Engineer: The target is cell division protein ZapA from Parvularculaceae.

Target sequence: MGQVTIAINGQNYNVTCDDGQEERLKELANYFDGHVSRLAAQIGNIADSRLMLLAGLTVCDELKEAQLLIRDLEDESGLTSEKGAAEIIKSVTDRVHEIAERLEEPSTTA

Starting nanobody, numbered sequentially like the target: QVQLVESGGGLVQAGGSLRLSCAASGSGSNFAIIGWYRQAPGKQRELVAAIVIFGGERYADSVKGRFTLSRDNAKNTVYLQMNSLKPEDTAVYYCNVYQGQFYWGQGTQVTVSS

Backbone model:
Amino acid sequence: MGQVTIAINGQNYNVTCDDGQEERLKELANYFDGHVSRLAAQIGNIADSRLMLLAGLTVCDELKEAQLLIRDLEDESGLTSEKGAAEIIKSVTDRVHEIAERLEEPSTTA
Amino acid sequence: QVQLVESGGGLVQAGGSLRLSCAASGSGSNFAIIGWYRQAPGKQRELVAAIVIFGGERYADSVKGRFTLSRDNAKNTVYLQMNSLKPEDTAVYYCNVYQGQFYWGQGTQVTVSS
Repeated sequence: MGQVTIAINGQNYNVTCDDGQEERLKELANYFDGHVSRLAAQIGNIADSRLMLLAGLTVCDELKEAQLLIRDLEDESGLTSEKGAAEIIKSVTDRVHEIAERLEEPSTTA
Repeated sequence: QVQLVESGGGLVQAGGSLRLSCAASGSGSNFAIIGWYRQAPGKQRELVAAIVIFGGERYADSVKGRFTLSRDNAKNTVYLQMNSLKPEDTAVYYCNVYQGQFYWGQGTQVTVSS
């Protein structure tokens, strides 16, 4: 078990983590602290517990938006369907499509 | 408040390269989502590439292998390296970031001549 000191809104916390996860935890804390700091600057004098709650909800909101974006990219790419995958393969070889107008020749001349 | 300024667009011949920049101000780094979109005349704006915090880089199939995202946290700037450009890549390119809401740049024109 590793232990890491993180700072959130100027307050230090000692957090236990699995060995090898110390840098990951620091990255997460730094990201979270960025939200807390921005909210503190925007809202001003607010209880720390409410500030942390708002930061947490903001991160949840970001998670939802990230999931939507990833789904949109996967759907656009056609990775979610067999037919889409086949069309992507043909699209990738569209520089070969002029050659593939003679589909049997590209496979015989390669 | 986040303000974005794109730069690096211009006219280039097919097969050429351009590097777009998106400089952010009014916030720190580590946006949850940083995206590049493009819109050709008469077409819908389409997502080209994105960085998702802790989730890596994503690319539309039409640009995969040719376009590369990168960041410079010290300059609070995101780059889109566009190689092997095609006339079909001609569009206005927009960057955006998500931080409570989407913030958009004004766009930079990329024109690829044959």

Analyst: All structures and binding effects here are computed predictions, not measurements.

Engineer: The first round is G28L+N30Q in CDR1. Binder G28 has no stable contact, and binder N30 rests against target Y31. What happens?

Analyst: The pair ranks higher and becomes the parent sequence. L28 makes no lasting contact either, while Q30 hydrogen-bonds to target R38. The longer amide plausibly helps by reaching the arginine, but neither mutation is tested alone.

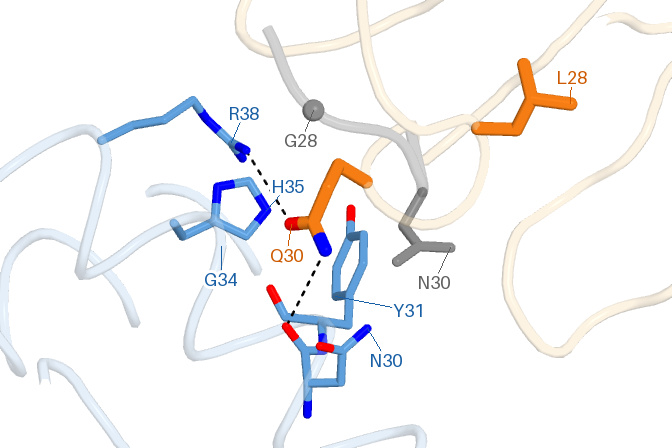
G28L+N30Q near target Y31, H35 and R38, with old side chains gray, new ones orange and target residues blue. These views use one predicted model apiece and draw its polar contacts as dashes; the discussion ignores those that don't recur across predictions.

Engineer: What about F54W in CDR2? The phenylalanine lies against target E27, L28 and Y31.

Analyst: That is a predicted loss, so F54 stays. Tryptophan keeps target L28 and Y31 but not E27. Its double ring may be too bulky here.

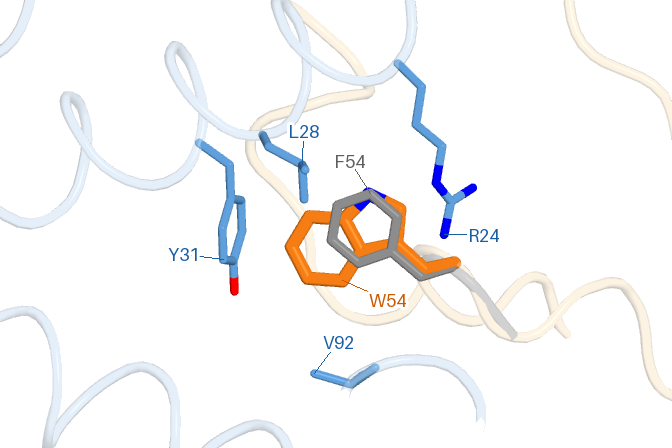
F54W near target R24, L28 and Y31, with the old binder laid onto the new pose.

Engineer: And Y59V, at a CDR2 residue that only grazes target L73?

Analyst: The ranking is essentially unchanged, and the parent sequence stands. Valine grazes the same leucine, suggesting the ring contributes little.

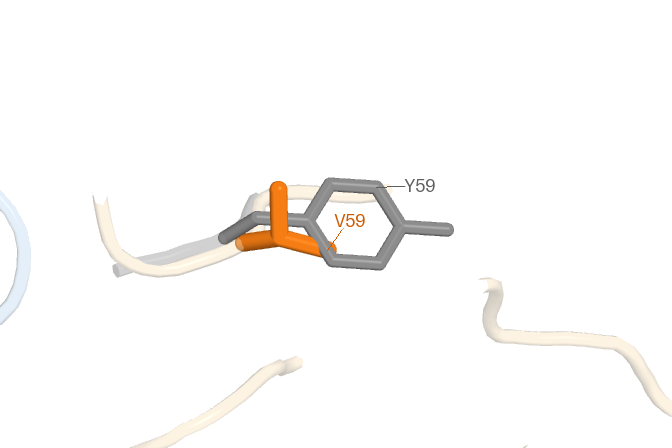
Y59V, with the old binder laid onto the new pose and no target residue close enough to draw.

Engineer: Binder F31 in CDR1 just brushes target Y31. How does F31L fare?

Analyst: It ranks far lower and is dropped. No reliable binding arrangement emerges. So light a contact doesn't explain that; perhaps the ring supports the loop's shape.

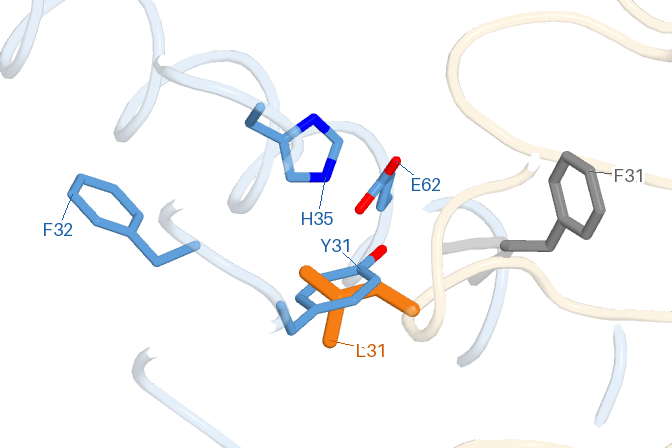
F31L laid onto the earlier pose, near target Y31, F32, H35 and E62.

Engineer: Q99N shortens a CDR3 side chain that leans on target R38. What follows?

Analyst: The modelled interface deteriorates, so Q99 remains. Asparagine only skims target H35, R38, T58 and E62. With one methylene fewer, it probably cannot settle against the arginine.

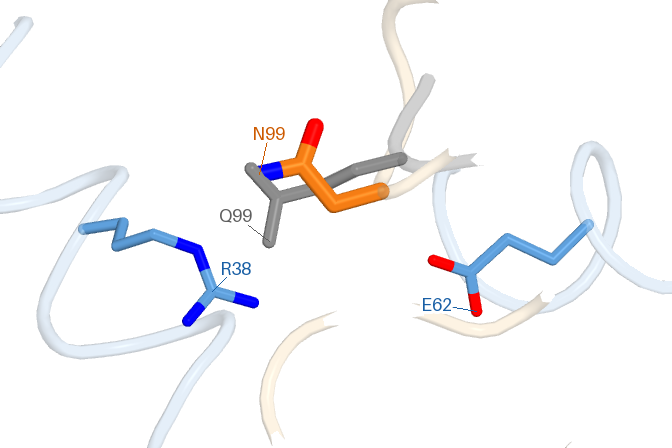
Q99N beside target R38 and E62.

Engineer: What does A32W do in CDR1, where the alanine sits against target E62?

Analyst: It ranks lower and is set aside. The nanobody docks differently, with tryptophan on target L57, T58 and D61. The original arrangement likely lacks room for it.

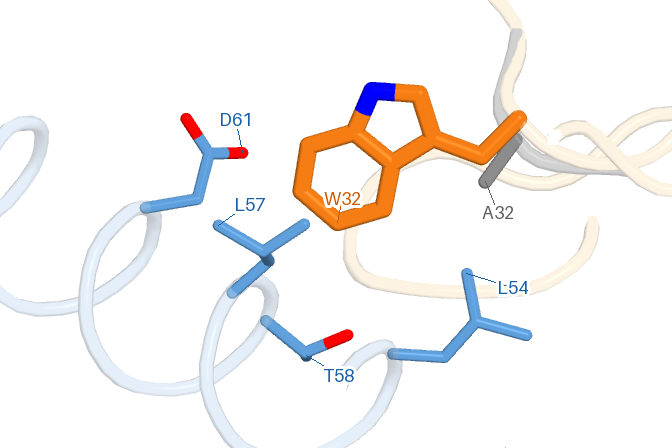
A32W near target L57, T58 and D61, with the old binder laid onto the new pose.

Engineer: Next is S29Y, also in CDR1. The serine lightly touches target N30 and Y31.

Analyst: The predicted loss is large, so serine stays. The variant has no dependable placement on the target. A big ring may crowd the helix or distort the loop.

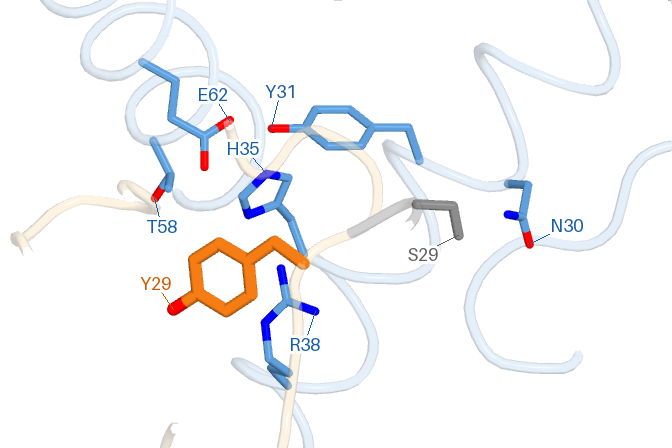
S29Y laid onto the earlier pose, near target N30, Y31, H35 and R38.

Engineer: Binder Y98 in CDR3 hydrogen-bonds to target D61 and packs against target E62 and E65. What comes of Y98A?

Analyst: It is expected to reduce affinity sharply and isn't kept. The docking becomes uncertain. Alanine presumably leaves a gap against the two glutamates, besides being unable to form that side-chain bond.

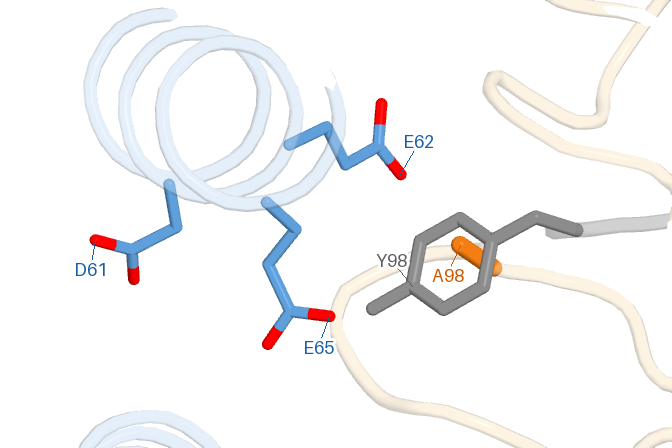
Y98A beside target D61, E62 and E65.

Engineer: And Y98M, replacing the same tyrosine with those same contacts?

Analyst: The modelled interface improves, and this becomes the parent sequence. Methionine gives up the bond to target D61 but still covers E62 and E65. Binder G100 gains a backbone hydrogen bond to target E62, and binder F102 now meets target E65. Given the alanine result, packing seems to matter more than the hydroxyl, and a flexible chain may let CDR3 settle closer.

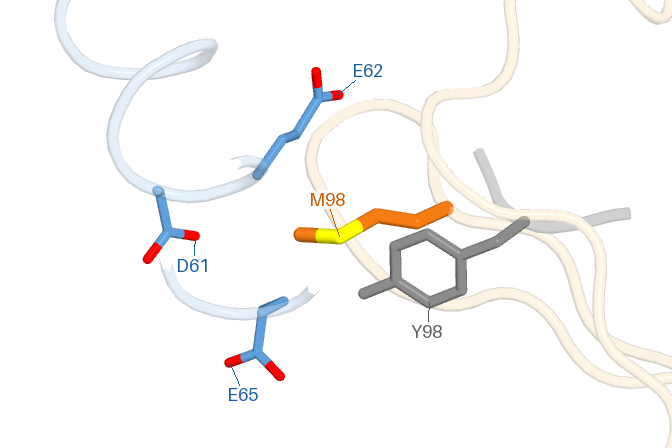
Y98M beside target D61, E62 and E65.

Engineer: How about F31A+R58N? Binder F31 grazes target Y31, while binder R58 in CDR2 lies along target I70 and L73.

Analyst: Together they rank far lower, with no trustworthy docking, and neither is retained. The earlier leucine result makes the missing ring a suspect, but the two effects can't be separated.

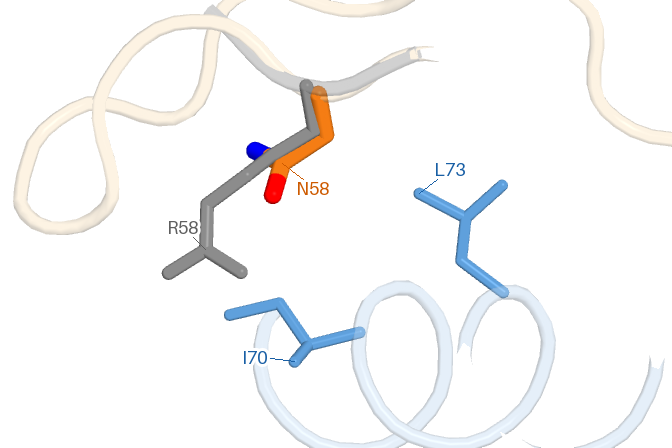
R58N laid onto the earlier pose, near target I70 and L73.

Engineer: Then M98Y+F102Q in CDR3. Binder M98 contacts target E62 and E65, and binder F102 contacts E65.

Analyst: A predicted loss leaves the parent sequence in place. Tyrosine covers both glutamates, but Q102 has no stable contact and binder G100 loses its bond to target E62. That fits the earlier preference for methionine, though glutamine's share is unknown.

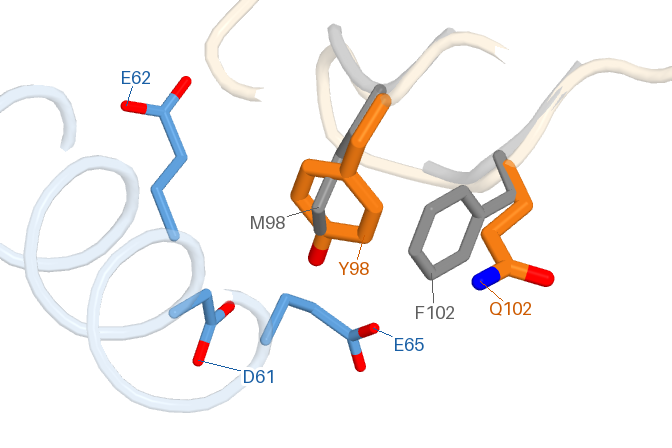
M98Y+F102Q near target D61, E62 and E65, with the old binder laid onto the new pose.

Engineer: What does A32W do on this parent sequence? The alanine packs on target E62, and its backbone now hydrogen-bonds to target Y31.

Analyst: It ranks far lower and is discarded. This time no convincing arrangement appears. Both results suggest a space too tight for tryptophan.

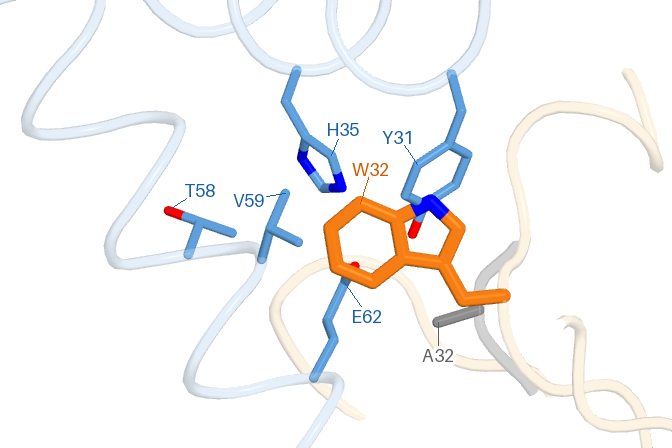
A32W laid onto the earlier pose, near target Y31, H35, T58 and E62.

Engineer: F54Y adds a hydroxyl to the binder ring touching target E27, L28 and Y31. Does it matter?

Analyst: The ranking holds about level, and F54 is kept. Tyrosine packs only against target L28, so contacts alone don't explain why it fares better than tryptophan did. Ring size may be what counts.

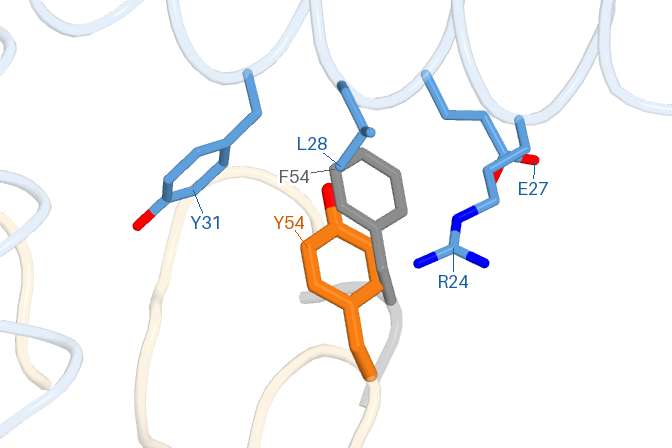
F54Y beside target R24, E27, L28 and Y31.

Engineer: What about R58T, at the binder arginine lying along target I70 and L73?

Analyst: It is expected to reduce affinity, so arginine stays. Threonine keeps target L73 but loses I70. Arginine's long aliphatic stem probably spans these hydrophobic residues better.

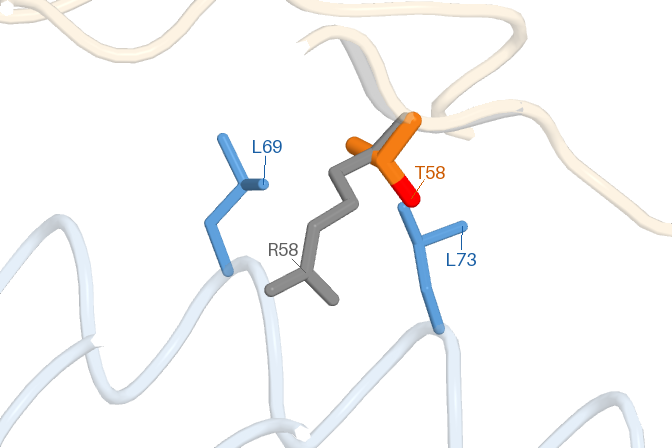
R58T near target L69 and L73, with the old binder laid onto the new pose.

Engineer: F31I+F54G replaces two binder rings. F31 brushes target Y31, and F54 covers target E27, L28 and Y31.

Analyst: The modelled interface deteriorates badly, and both rings stay. The variant cannot be placed reliably. Lost packing and altered loop shape are both plausible, and neither mutation can be singled out.

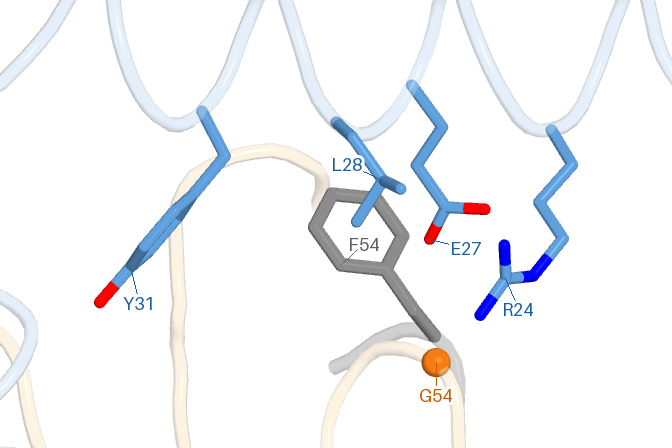
F54G beside target R24, E27, L28 and Y31.

Engineer: Binder G55 in CDR2 makes no lasting contact. What does G55V bring?

Analyst: A predicted gain, making this the parent sequence. Valine just reaches target I70. That touch explains little by itself, though valine may also stiffen the loop.

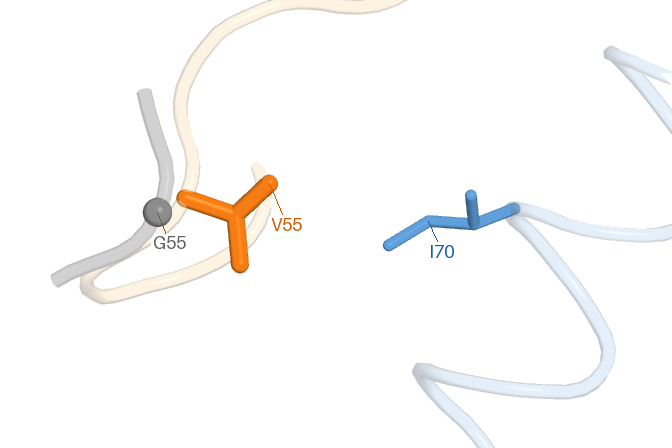
G55V beside target I70.

Engineer: And G100L in CDR3, where the glycine backbone hydrogen-bonds to target E62?

Analyst: It ranks far lower and isn't adopted. Leucine rests on target T58, and the bond is gone. A side chain probably stops the backbone from approaching the glutamate.

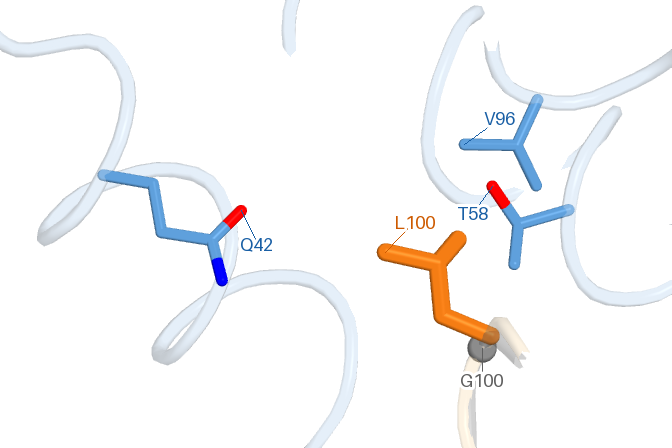
G100L near target Q42, T58 and V96, with the old binder laid onto the new pose.

Engineer: In this parent sequence, binder R58 only skims target I70 and L73. How does R58S do?

Analyst: It brings a large predicted loss, so R58 remains. Serine brushes only target L73. As with threonine, a shorter chain fares worse, but such faint contacts don't account for the size of the drop.

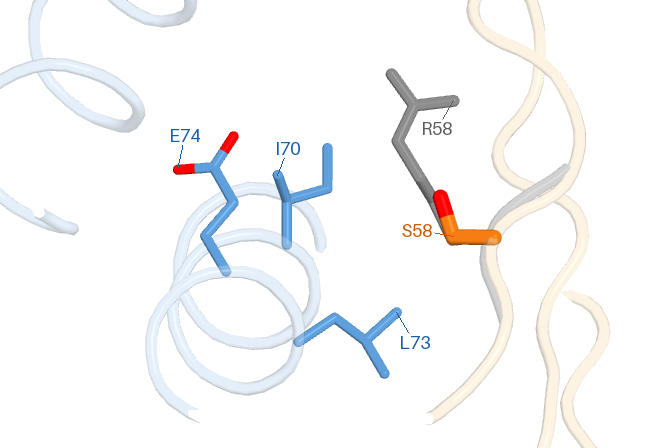
R58S beside target I70, L73 and E74.

Engineer: What about G100R, at the binder glycine whose backbone bonds to target E62?

Analyst: It is expected to reduce affinity greatly and is left out. No credible docking emerges. Although arginine could in principle pair with glutamate, this and the leucine result suggest there is little room for a side chain.

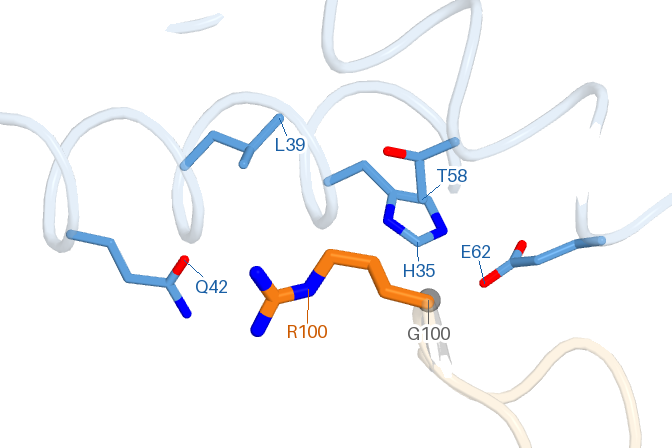
G100R laid onto the earlier pose, near target H35, Q42, T58 and E62.

Engineer: Which design comes out best overall?

Analyst: The one carrying G28L+N30Q+G55V+Y98M. It ranks far higher than the start, with a moderately confident predicted interface.

Its sequence is: QVQLVESGGGLVQAGGSLRLSCAASGSLSQFAIIGWYRQAPGKQRELVAAIVIFVGERYADSVKGRFTLSRDNAKNTVYLQMNSLKPEDTAVYYCNVMQGQFYWGQGTQVTVSS

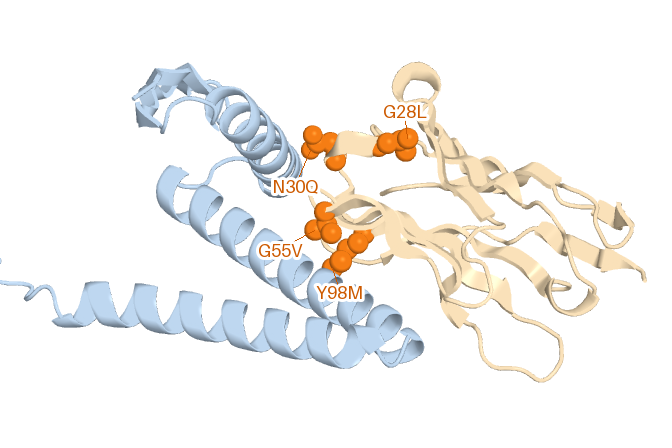
The whole final complex, with the target pale blue, the binder pale orange and side chains that differ from the start as orange spheres.

Engineer: So what does this target want from a binder?

Analyst: The predictions favor close packing along two helical stretches. On the first, binder I53 and F54 cover target Y31, with F54 also reaching E27 and L28; tyrosine is tolerated at 54. Binder Q30 and Q99 meet target R38, and at 99 the longer amide is preferred.

On the second, binder I33, L47, A50 and V52 form a hydrophobic surface against target A66, L69, I70 and L73, while binder D61 hydrogen-bonds to the backbone of target S77, though none of these positions is varied. Target E62 and E65 are served by packing from binder A32, M98 and F102 and a backbone bond from G100, with flexible methionine favored at 98.

The predictions also favor binder F31, R58 and V55 despite their light contacts. They argue against large side chains at binder 29, 32 and 100, tryptophan at 54, loss of the ring at 31, and short side chains at 58 and 98.